The target is an AIG2-like family protein from Varibaculum, and the sequence used here may be a single domain of it. The site is a patch of β-strands and neighbouring loops, where hydrophobic side chains lie among charged ones.

Target sequence: MSTRYLPLFVYGTLKLGSRGFGSSLKAAVTEFAPAYLREASLYIGASYPMAIRSIGGTGIVGQILLVEQRLFEETLEELDEYEGYLGEGEPNNMYTRQIVRVEVFPDEDSTWEGPTQDVRAYAYMASADSFRENRGELVLSPSGDWENHEEEWEELSPSLEDTEDPNVDERFADDEDELDR

Starting nanobody: QVQLVESGGGLVQAGGSLRLSCAASRRTFIILSMAWFRQAPGKEREFVAKIKFGDSSTTYGDSVKGRFTISRDKGKNTVYLQMDSLKPEDTAVYYCAARYITESSGEFYYGYYWGQGTQVTVSS

A model of the two together, with the target as the first chain:
Amino acid sequence: MSTRYLPLFVYGTLKLGSRGFGSSLKAAVTEFAPAYLREASLYIGASYPMAIRSIGGTGIVGQILLVEQRLFEETLEELDEYEGYLGEGEPNNMYTRQIVRVEVFPDEDSTWEGPTQDVRAYAYMASADSFRENRGELVLSPSGDWENHEEEWEELSPSLEDTEDPNVDERFADDEDELDR
Amino acid sequence: QVQLVESGGGLVQAGGSLRLSCAASRRTFIILSMAWFRQAPGKEREFVAKIKFGDSSTTYGDSVKGRFTISRDKGKNTVYLQMDSLKPEDTAVYYCAARYITESSGEFYYGYYWGQGTQVTVSS
């Protein structure tokens, strides 16, 4: 079973320096660059992101990672496990590993006005089922950048409760069930 | 295609300094990193210094650490190697190398492209 050798596009906990970027991934990555995924939207929960493809979306800020070729298949297996990807077409996928086209920049210079390069990369995108199941606990990130997630979550998450006034309103009295346990 | 042009080589006295430059001649590609290697007669090519364009981090070979400095112009595909406290052992042909990313017909390209080299000679 041969996997096409491509860079990885990461936008959340797998970014360089983030909690999912462990020592084995650090040892396998040889190069990286900032990158941007167009036609996509970043949704954020309290501690995790979900990326979806969306026409007219803000786009998603991230990085490409180049993995040493000899370690590539092993690295993908570890990332599939981390992201809960069970295989193409599997109904219980949390994220799906997809090939996306991303725009690569030469550095993080905010004044960069020169050319960029579009390349194909693997990305872990939320499965349709996983996104639907979590939608009520997610807010759309206005920046499309996980680096802003703490500010954006703090600012935007109260609106989830304001716009969803379900019968679990009795949670006012019963939240102590979870606290008493 | 990427074309790399080295300059700044020459003859210098031991203890002296020299600055090498390398520029990529085409700007239609994204350079991920650039590096210097050197090769003295009868020896294998030796890593000297590398700079990653994504975060400007640098790496040096043990034999040059503390004496050589790699740098780049931000926003350009040009790197420099400042060589201080030169020794006769630094005599070599110095090669610029660039690793870049591009896609043609859905194929990702990965590897170093090499310049033609510039001679550095350190006399005692």

All structures and binding outcomes here were computed, and none was measured. Residues are numbered sequentially along each chain, not by an antibody scheme. Every replacement was made in the nanobody, and each mutant was compared with the template, meaning the best design so far.

## Mutant 1: Asp55→Val

Asp55, in CDR2, rested against the target's Phe32. With valine there, predicted affinity was lower. No reliable bound arrangement emerged to show why, but simply making this position hydrophobic was apparently not enough.

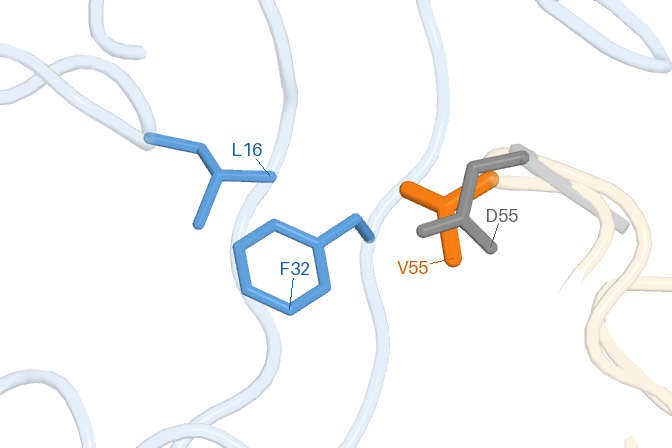
Asp55→Val beside target Leu16 and Phe32, with the old side chain in gray, the new one in orange and target residues in blue. Throughout, dashed lines are the polar contacts of just the one model drawn; the text counts only contacts that most of the models share.

## Mutant 2: Ile30→Val/Ser33→Lys/Ile101→Thr

In CDR1, Ile30 touched target Pro106, Thr116 and Gln117, and Ser33 hydrogen-bonded to target Glu31. In CDR3, Ile101 met target Val119. Together, the replacements were expected to reduce affinity. The mutant could not be placed with confidence, and no single change could be blamed.

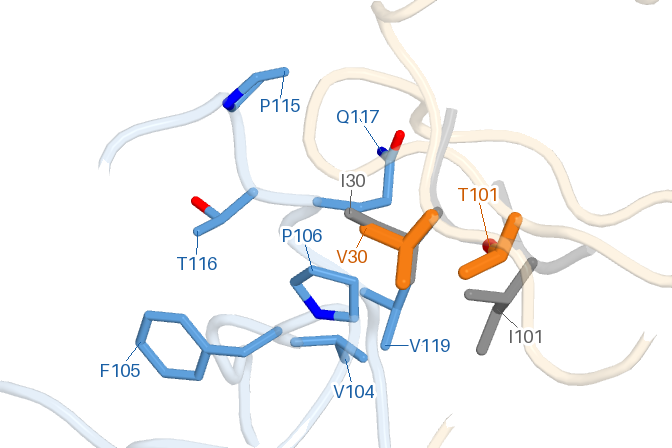
Ile30→Val/Ile101→Thr laid onto the template's pose, near target Pro106, Gln117 and Val119.

## Mutant 3: Ile30→Leu

This replacement moved a branch in the side chain lying against target Pro106, Thr116 and Gln117. It was expected to hurt binding. Shape may have mattered, since the two residues are the same size, but the complex was too uncertain to tell.

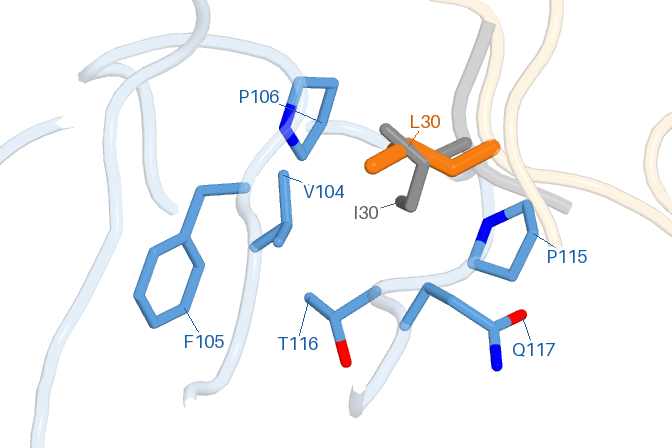
Ile30→Leu among target Val104, Pro106, Thr116 and Gln117.

## Mutant 4: Leu32→Phe

Leu32 of CDR1 contacted target Glu31 and Leu66. Phenylalanine left predicted affinity about the same, so the starting design remained the template. The ring kept both contacts and also reached target Phe32, Ala33 and Ile64, a reminder that touching more surface need not improve a design.

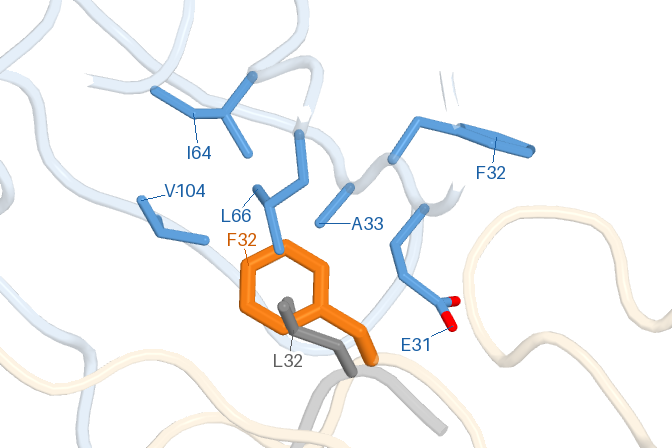
Leu32→Phe with target Glu31, Phe32, Ala33, Ile64 and Leu66.

## Mutant 5: Asp55→Tyr

Here the CDR2 aspartate next to target Phe32 became a large aromatic residue. The change was expected to enhance affinity, and this mutant became the template. Tyr55 spread across target Phe32, Ala33, Pro34, Gln63 and Glu108, and hydrogen-bonded to Gln63. A broad ring with a polar tip probably suited a surface that neither aspartate nor valine could span.

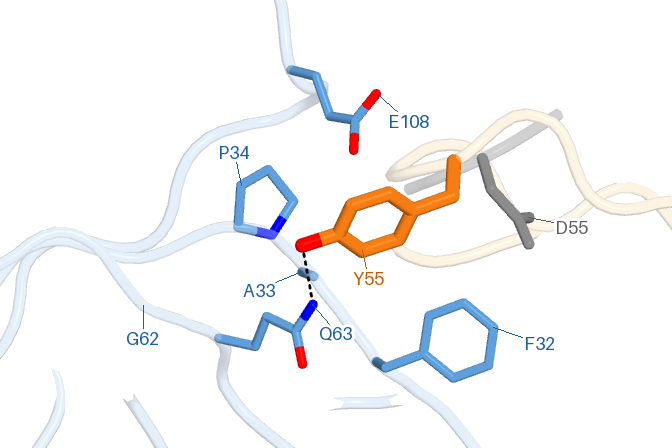
Asp55→Tyr with target Phe32, Pro34, Gln63 and Glu108.

## Mutant 6: Leu32→Tyr

In the new template, the nanobody's Leu32 leaned on target Glu31. Predicted affinity was much lower with tyrosine, and no dependable complex was found. Phenylalanine had been tolerated, albeit in the earlier template, so the extra hydroxyl may have been hard to accommodate.

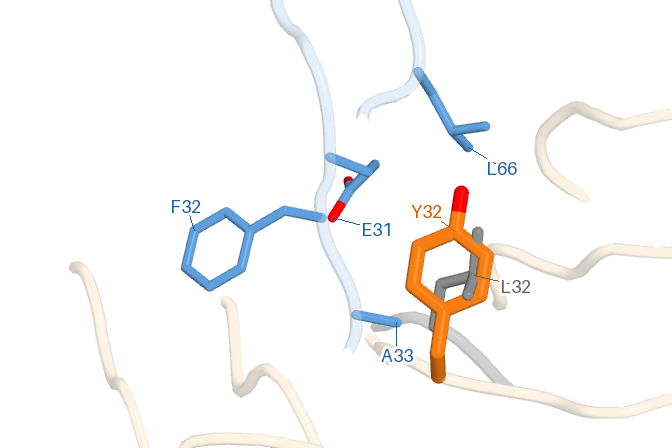
Leu32→Tyr near target Glu31, Phe32, Ala33 and Leu66.

## Mutant 7: Arg99→Ser

Arg99, in CDR3, lay against target Glu31 and formed a salt bridge with it. Serine was expected to enhance affinity greatly and was carried forward. It hydrogen-bonded to the same glutamate. The nanobody's Ile30 also gained target Val104 and Pro115, and its Gly54 made a backbone hydrogen bond to target Pro106. The bulky arginine may have kept the loops from settling, despite its complementary charge.

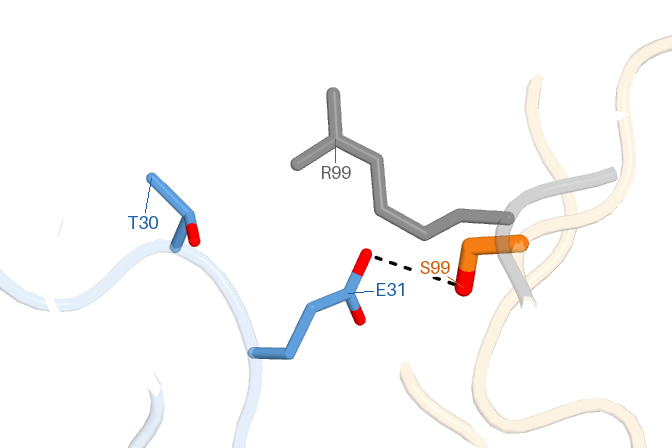
Arg99→Ser beside target Thr30 and Glu31.

## Mutant 8: Tyr110→Leu

Tyr110 of CDR3 touched target Glu31 and Leu66 and hydrogen-bonded to the glutamate. Leucine gave a far lower predicted affinity. It kept the packing but not the hydrogen bond, while the nanobody's Ile30 lost target Val104 and Pro115. In this template, the tyrosine may have helped to position the wider interface.

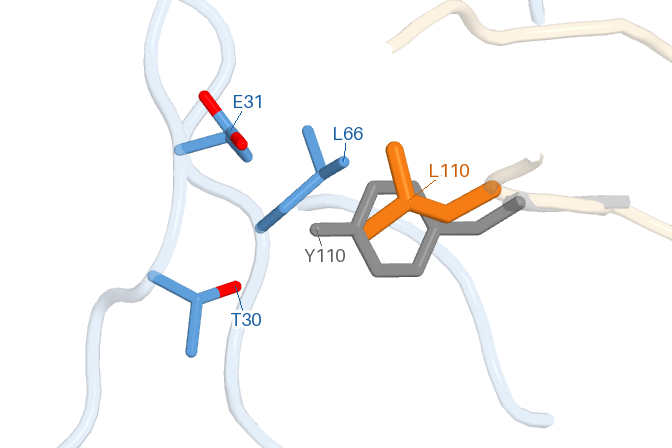
Tyr110→Leu with target Thr30, Glu31 and Leu66.

## Mutant 9: Ser99→Leu

The nanobody's Ser99 donated a hydrogen bond to target Glu31. Replacing it with leucine was expected to hurt. Leucine only rested against the glutamate, and the nanobody's Lys50 lost its bond to the backbone of target Thr30. With serine ahead of both arginine and leucine, this spot seemed to prefer something small and polar.

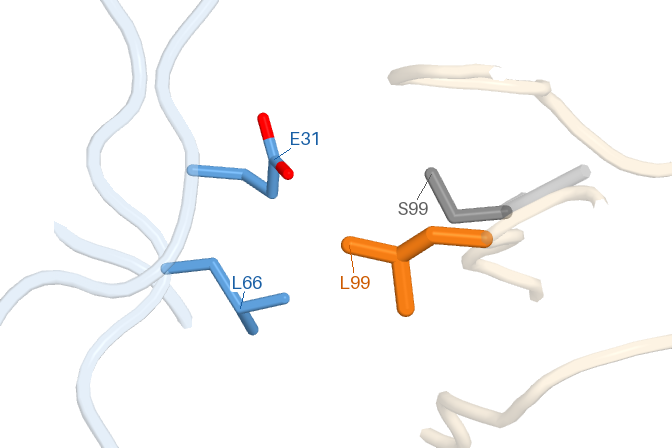
Ser99→Leu near target Glu31 and Leu66.

## Mutant 10: Ile30→Asn/Ile31→Phe/Gly54→His/Ile101→Ala

Ile30 nestled among target Val104, Phe105, Pro115, Thr116 and Gln117. Ile31 grazed target Pro106, Gly54 bonded to that proline's backbone, and Ile101 touched target Val104. Predicted affinity fell sharply, and no convincing placement was found. Lost hydrophobic packing and crowding by the new rings were both plausible causes.

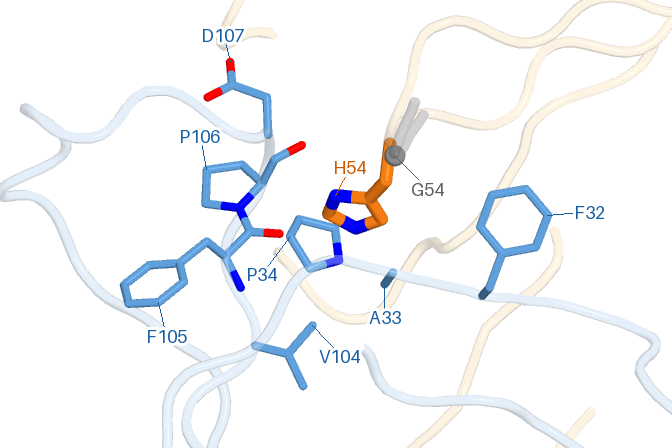
Gly54→His near target Phe32, Pro34, Pro106 and Asp107.

## Mutant 11: Lys50→Gln

Lys50, in CDR2, formed a salt bridge with target Glu31 and a hydrogen bond to the backbone of target Thr30. Glutamine was expected to reduce affinity. It made neither bond and only brushed the glutamate, suggesting that lysine's charge and reach were useful here.

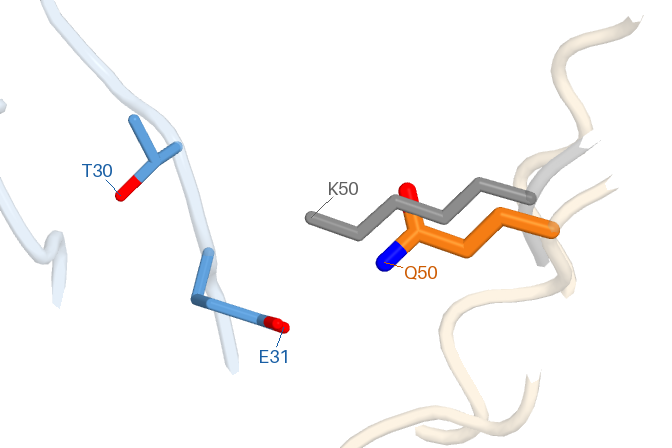
Lys50→Gln beside target Thr30 and Glu31.

## Mutant 12: Ile30→Leu/Gly54→Ala/Tyr55→Asp/Glu107→Arg

Ile30 sat in the patch around target Val104, Gly54 bonded to target Pro106, Tyr55 covered the surface around target Gln63, and CDR3's Glu107 paired with target Arg4. The combination had lower predicted affinity. Leu30 and Ala54 both found packing partners, but Asp55 kept only target Phe32 and Arg107 had no lasting contact. Those losses were likely contributors, though neither was isolated here.

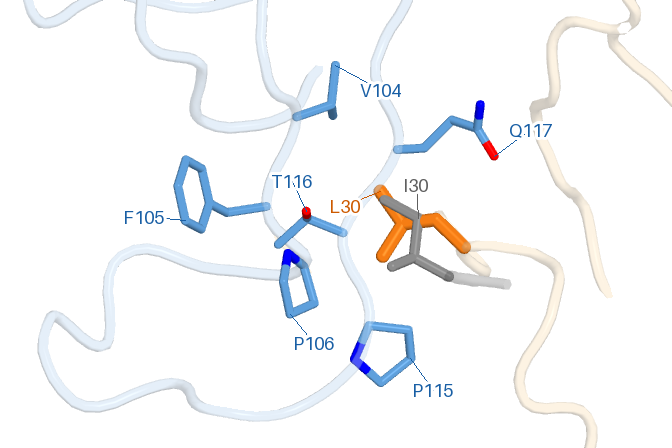
Ile30→Leu with target Val104, Phe105, Pro106 and Gln117.

## Mutant 13: Thr28→Asp/Ile30→Leu/Gly54→Ala/Glu103→Asp

Thr28 of CDR1 had no stable partner, while Ile30 and Gly54 met the target around Val104 and Pro106. Glu103 of CDR3 formed salt bridges with target Arg101 and Arg120. This set was expected to help, and all four replacements entered the template.

Asp28 skimmed target Pro115, Leu30 contacted target Val104, Pro106 and Gln117, and Ala54 lay against target Pro34 and Asp107. Asp103 kept the bridge to target Arg120 but not to Arg101. The alanine's new packing may have contributed, although this mutant alone could not apportion the gain.

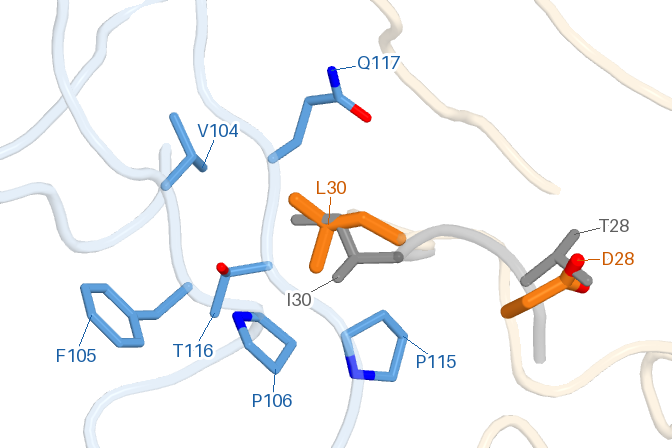
Thr28→Asp/Ile30→Leu near target Val104, Pro106, Pro115 and Gln117.

## Mutant 14: Ala54→Gly

This reversal removed the CDR2 methyl group beside target Pro34 and Asp107. Predicted affinity dropped, so alanine stayed. Glycine regained the backbone bond to target Pro106, but the nanobody's Ile101 lost target Val104 and Val119. Alanine probably helped by filling a small gap or stiffening the loop.

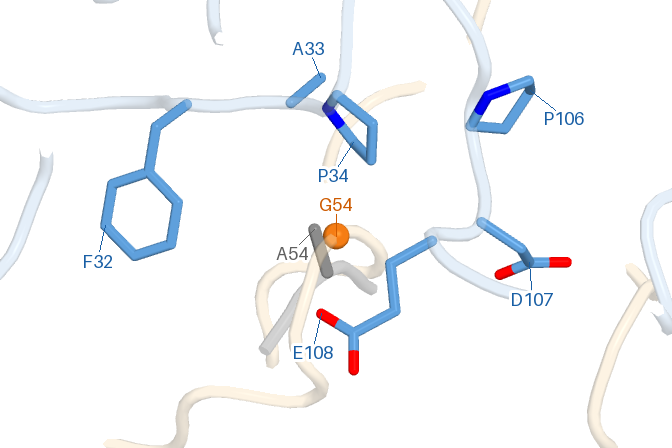
Ala54→Gly with target Pro34, Pro106 and Asp107.

## Mutant 15: Asp28→Thr/Leu30→Ser/Phe53→Leu/Tyr55→Val

Asp28 lightly touched target Pro115, Leu30 and CDR2's Phe53 both met target Pro106, and Tyr55 held its broad patch around target Gln63. The replacements were expected to reduce affinity. Thr28 had no steady partner, Leu53 shifted to target Trp112, and Ser30 and Val55 made only glancing contacts. The smaller side chains probably left too much surface uncovered.

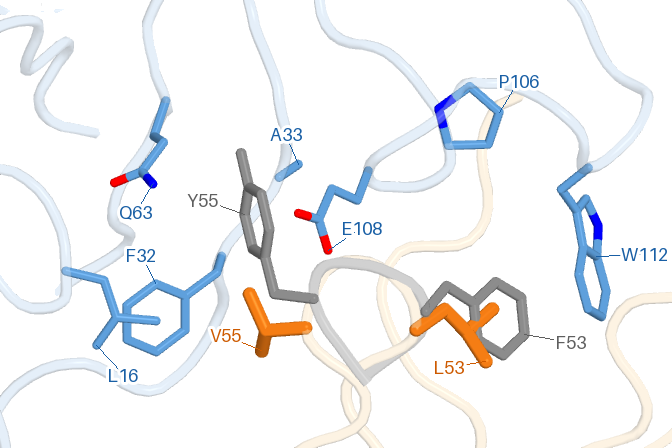
Phe53→Leu/Tyr55→Val near target Phe32, Gln63, Pro106 and Trp112.

## Mutant 16: Lys50→Tyr/Phe108→Ile/Tyr110→Arg/Tyr112→Met

Lys50 and Tyr110 both bonded to target Thr30 and Glu31, and Tyr112 just reached that glutamate. Phe108 of CDR3 covered target Tyr5, Leu6, Pro7, Leu66 and Val119. Predicted affinity was much lower for this mutant. Tyr50 and Met112 made no sustained contact, Ile108 retained only target Pro7 and Val119, and Arg110 held target Thr30 and Leu66 but not Glu31. Losing polar bonds and hydrophobic coverage together was the likely cause.

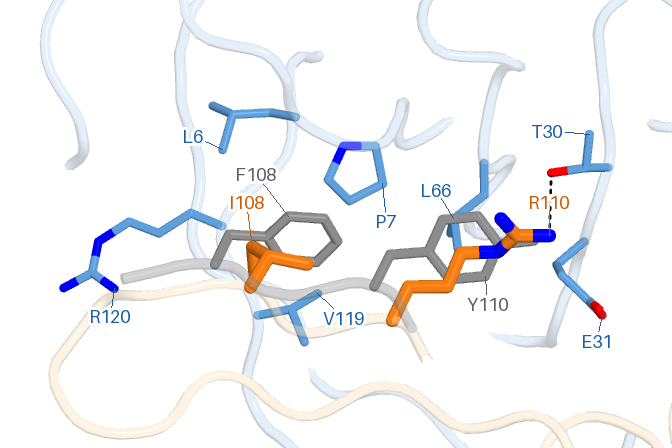
Phe108→Ile/Tyr110→Arg with target Pro7, Thr30, Glu31, Leu66 and Val119.

## Mutant 17: Asp103→Pro

The nanobody's Asp103 touched target Val119 and held target Arg120 by both side chain and backbone. Proline was expected to hurt binding. It merely grazed target Gln117, and the nanobody's Gly106 and Phe108 also lost contacts. An acidic residue here appeared to anchor this stretch of CDR3.

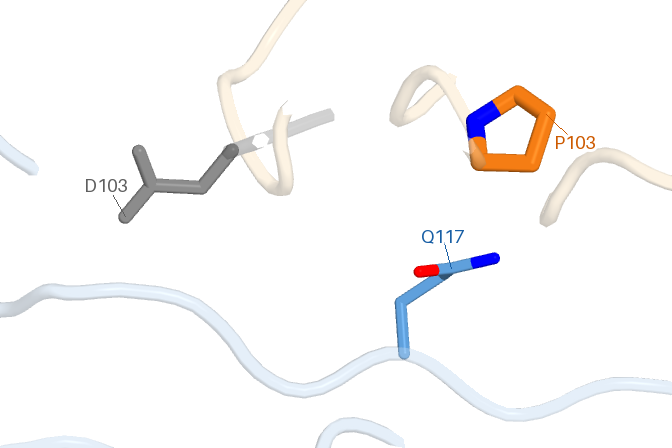
Asp103→Pro near target Gln117, with the template laid onto the mutant's pose.

## Mutant 18: Lys52→Phe/Tyr109→Glu/Tyr110→Leu

Lys52 of CDR2 lay against target Phe32. In CDR3, Tyr109 had no regular partner, while Tyr110 contacted target Tyr5, Thr30, Glu31 and Leu66. The three replacements were expected to enhance affinity and were kept.

Phe52 met target Phe32, Glu109 stayed free of the target, and Leu110 touched target Glu31 and Leu66 without tyrosine's hydrogen bonds. Aromatic pairing may have helped, but the contacts did not explain why Tyr110→Leu, so costly alone in an earlier template, was acceptable here.

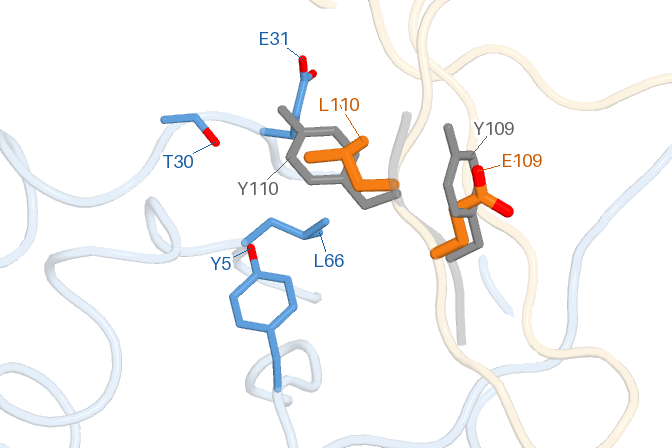
Tyr109→Glu/Tyr110→Leu near target Tyr5, Thr30, Glu31 and Leu66.

## What the predictions favor

Mutant 18 was the best design overall, with a confidently modelled interface and far higher predicted affinity than the start. It carried Thr28→Asp/Ile30→Leu/Lys52→Phe/Gly54→Ala/Asp55→Tyr/Arg99→Ser/Glu103→Asp/Tyr109→Glu/Tyr110→Leu.

Final sequence: QVQLVESGGGLVQAGGSLRLSCAASRRDFLILSMAWFRQAPGKEREFVAKIFFAYSSTTYGDSVKGRFTISRDKGKNTVYLQMDSLKPEDTAVYYCAASYITDSSGEFELGYYWGQGTQVTVSS

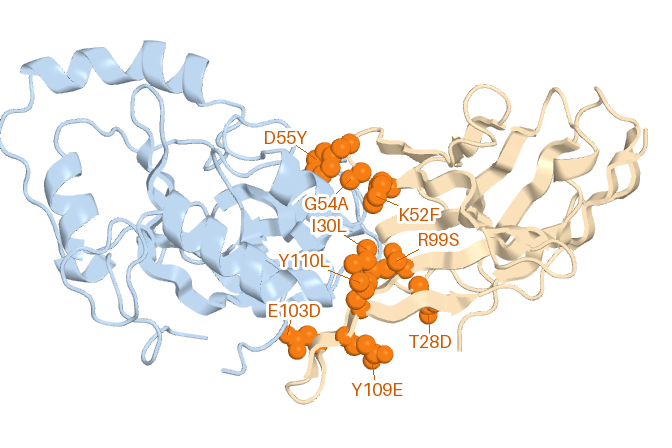
The final complex, with the target in pale blue, the nanobody in pale orange and side chains that differ from the start as orange spheres.

Around target Glu31, the predictions favored a lysine at nanobody position 50 and a small hydrogen-bond donor at 99, alongside the retained Ser33. For the surface around target Phe32, Pro34 and Gln63, they favored tyrosine at nanobody position 55 and alanine at 54. Opposite target Arg120, they preferred an acidic side chain at nanobody position 103. Less direct evidence, from combined replacements, supported hydrophobic residues at nanobody positions 30 and 101 and aromatic rings at 52 and 108.

In the nanobody, the predictions disfavored bulk at 99, tyrosine at 32, small side chains at 55, and loss of the charge at 50 or 103. Leucine at 30 or 110 depended on context: each was expected to hurt alone, yet both belonged to the best design, so they are best judged together with their neighbours.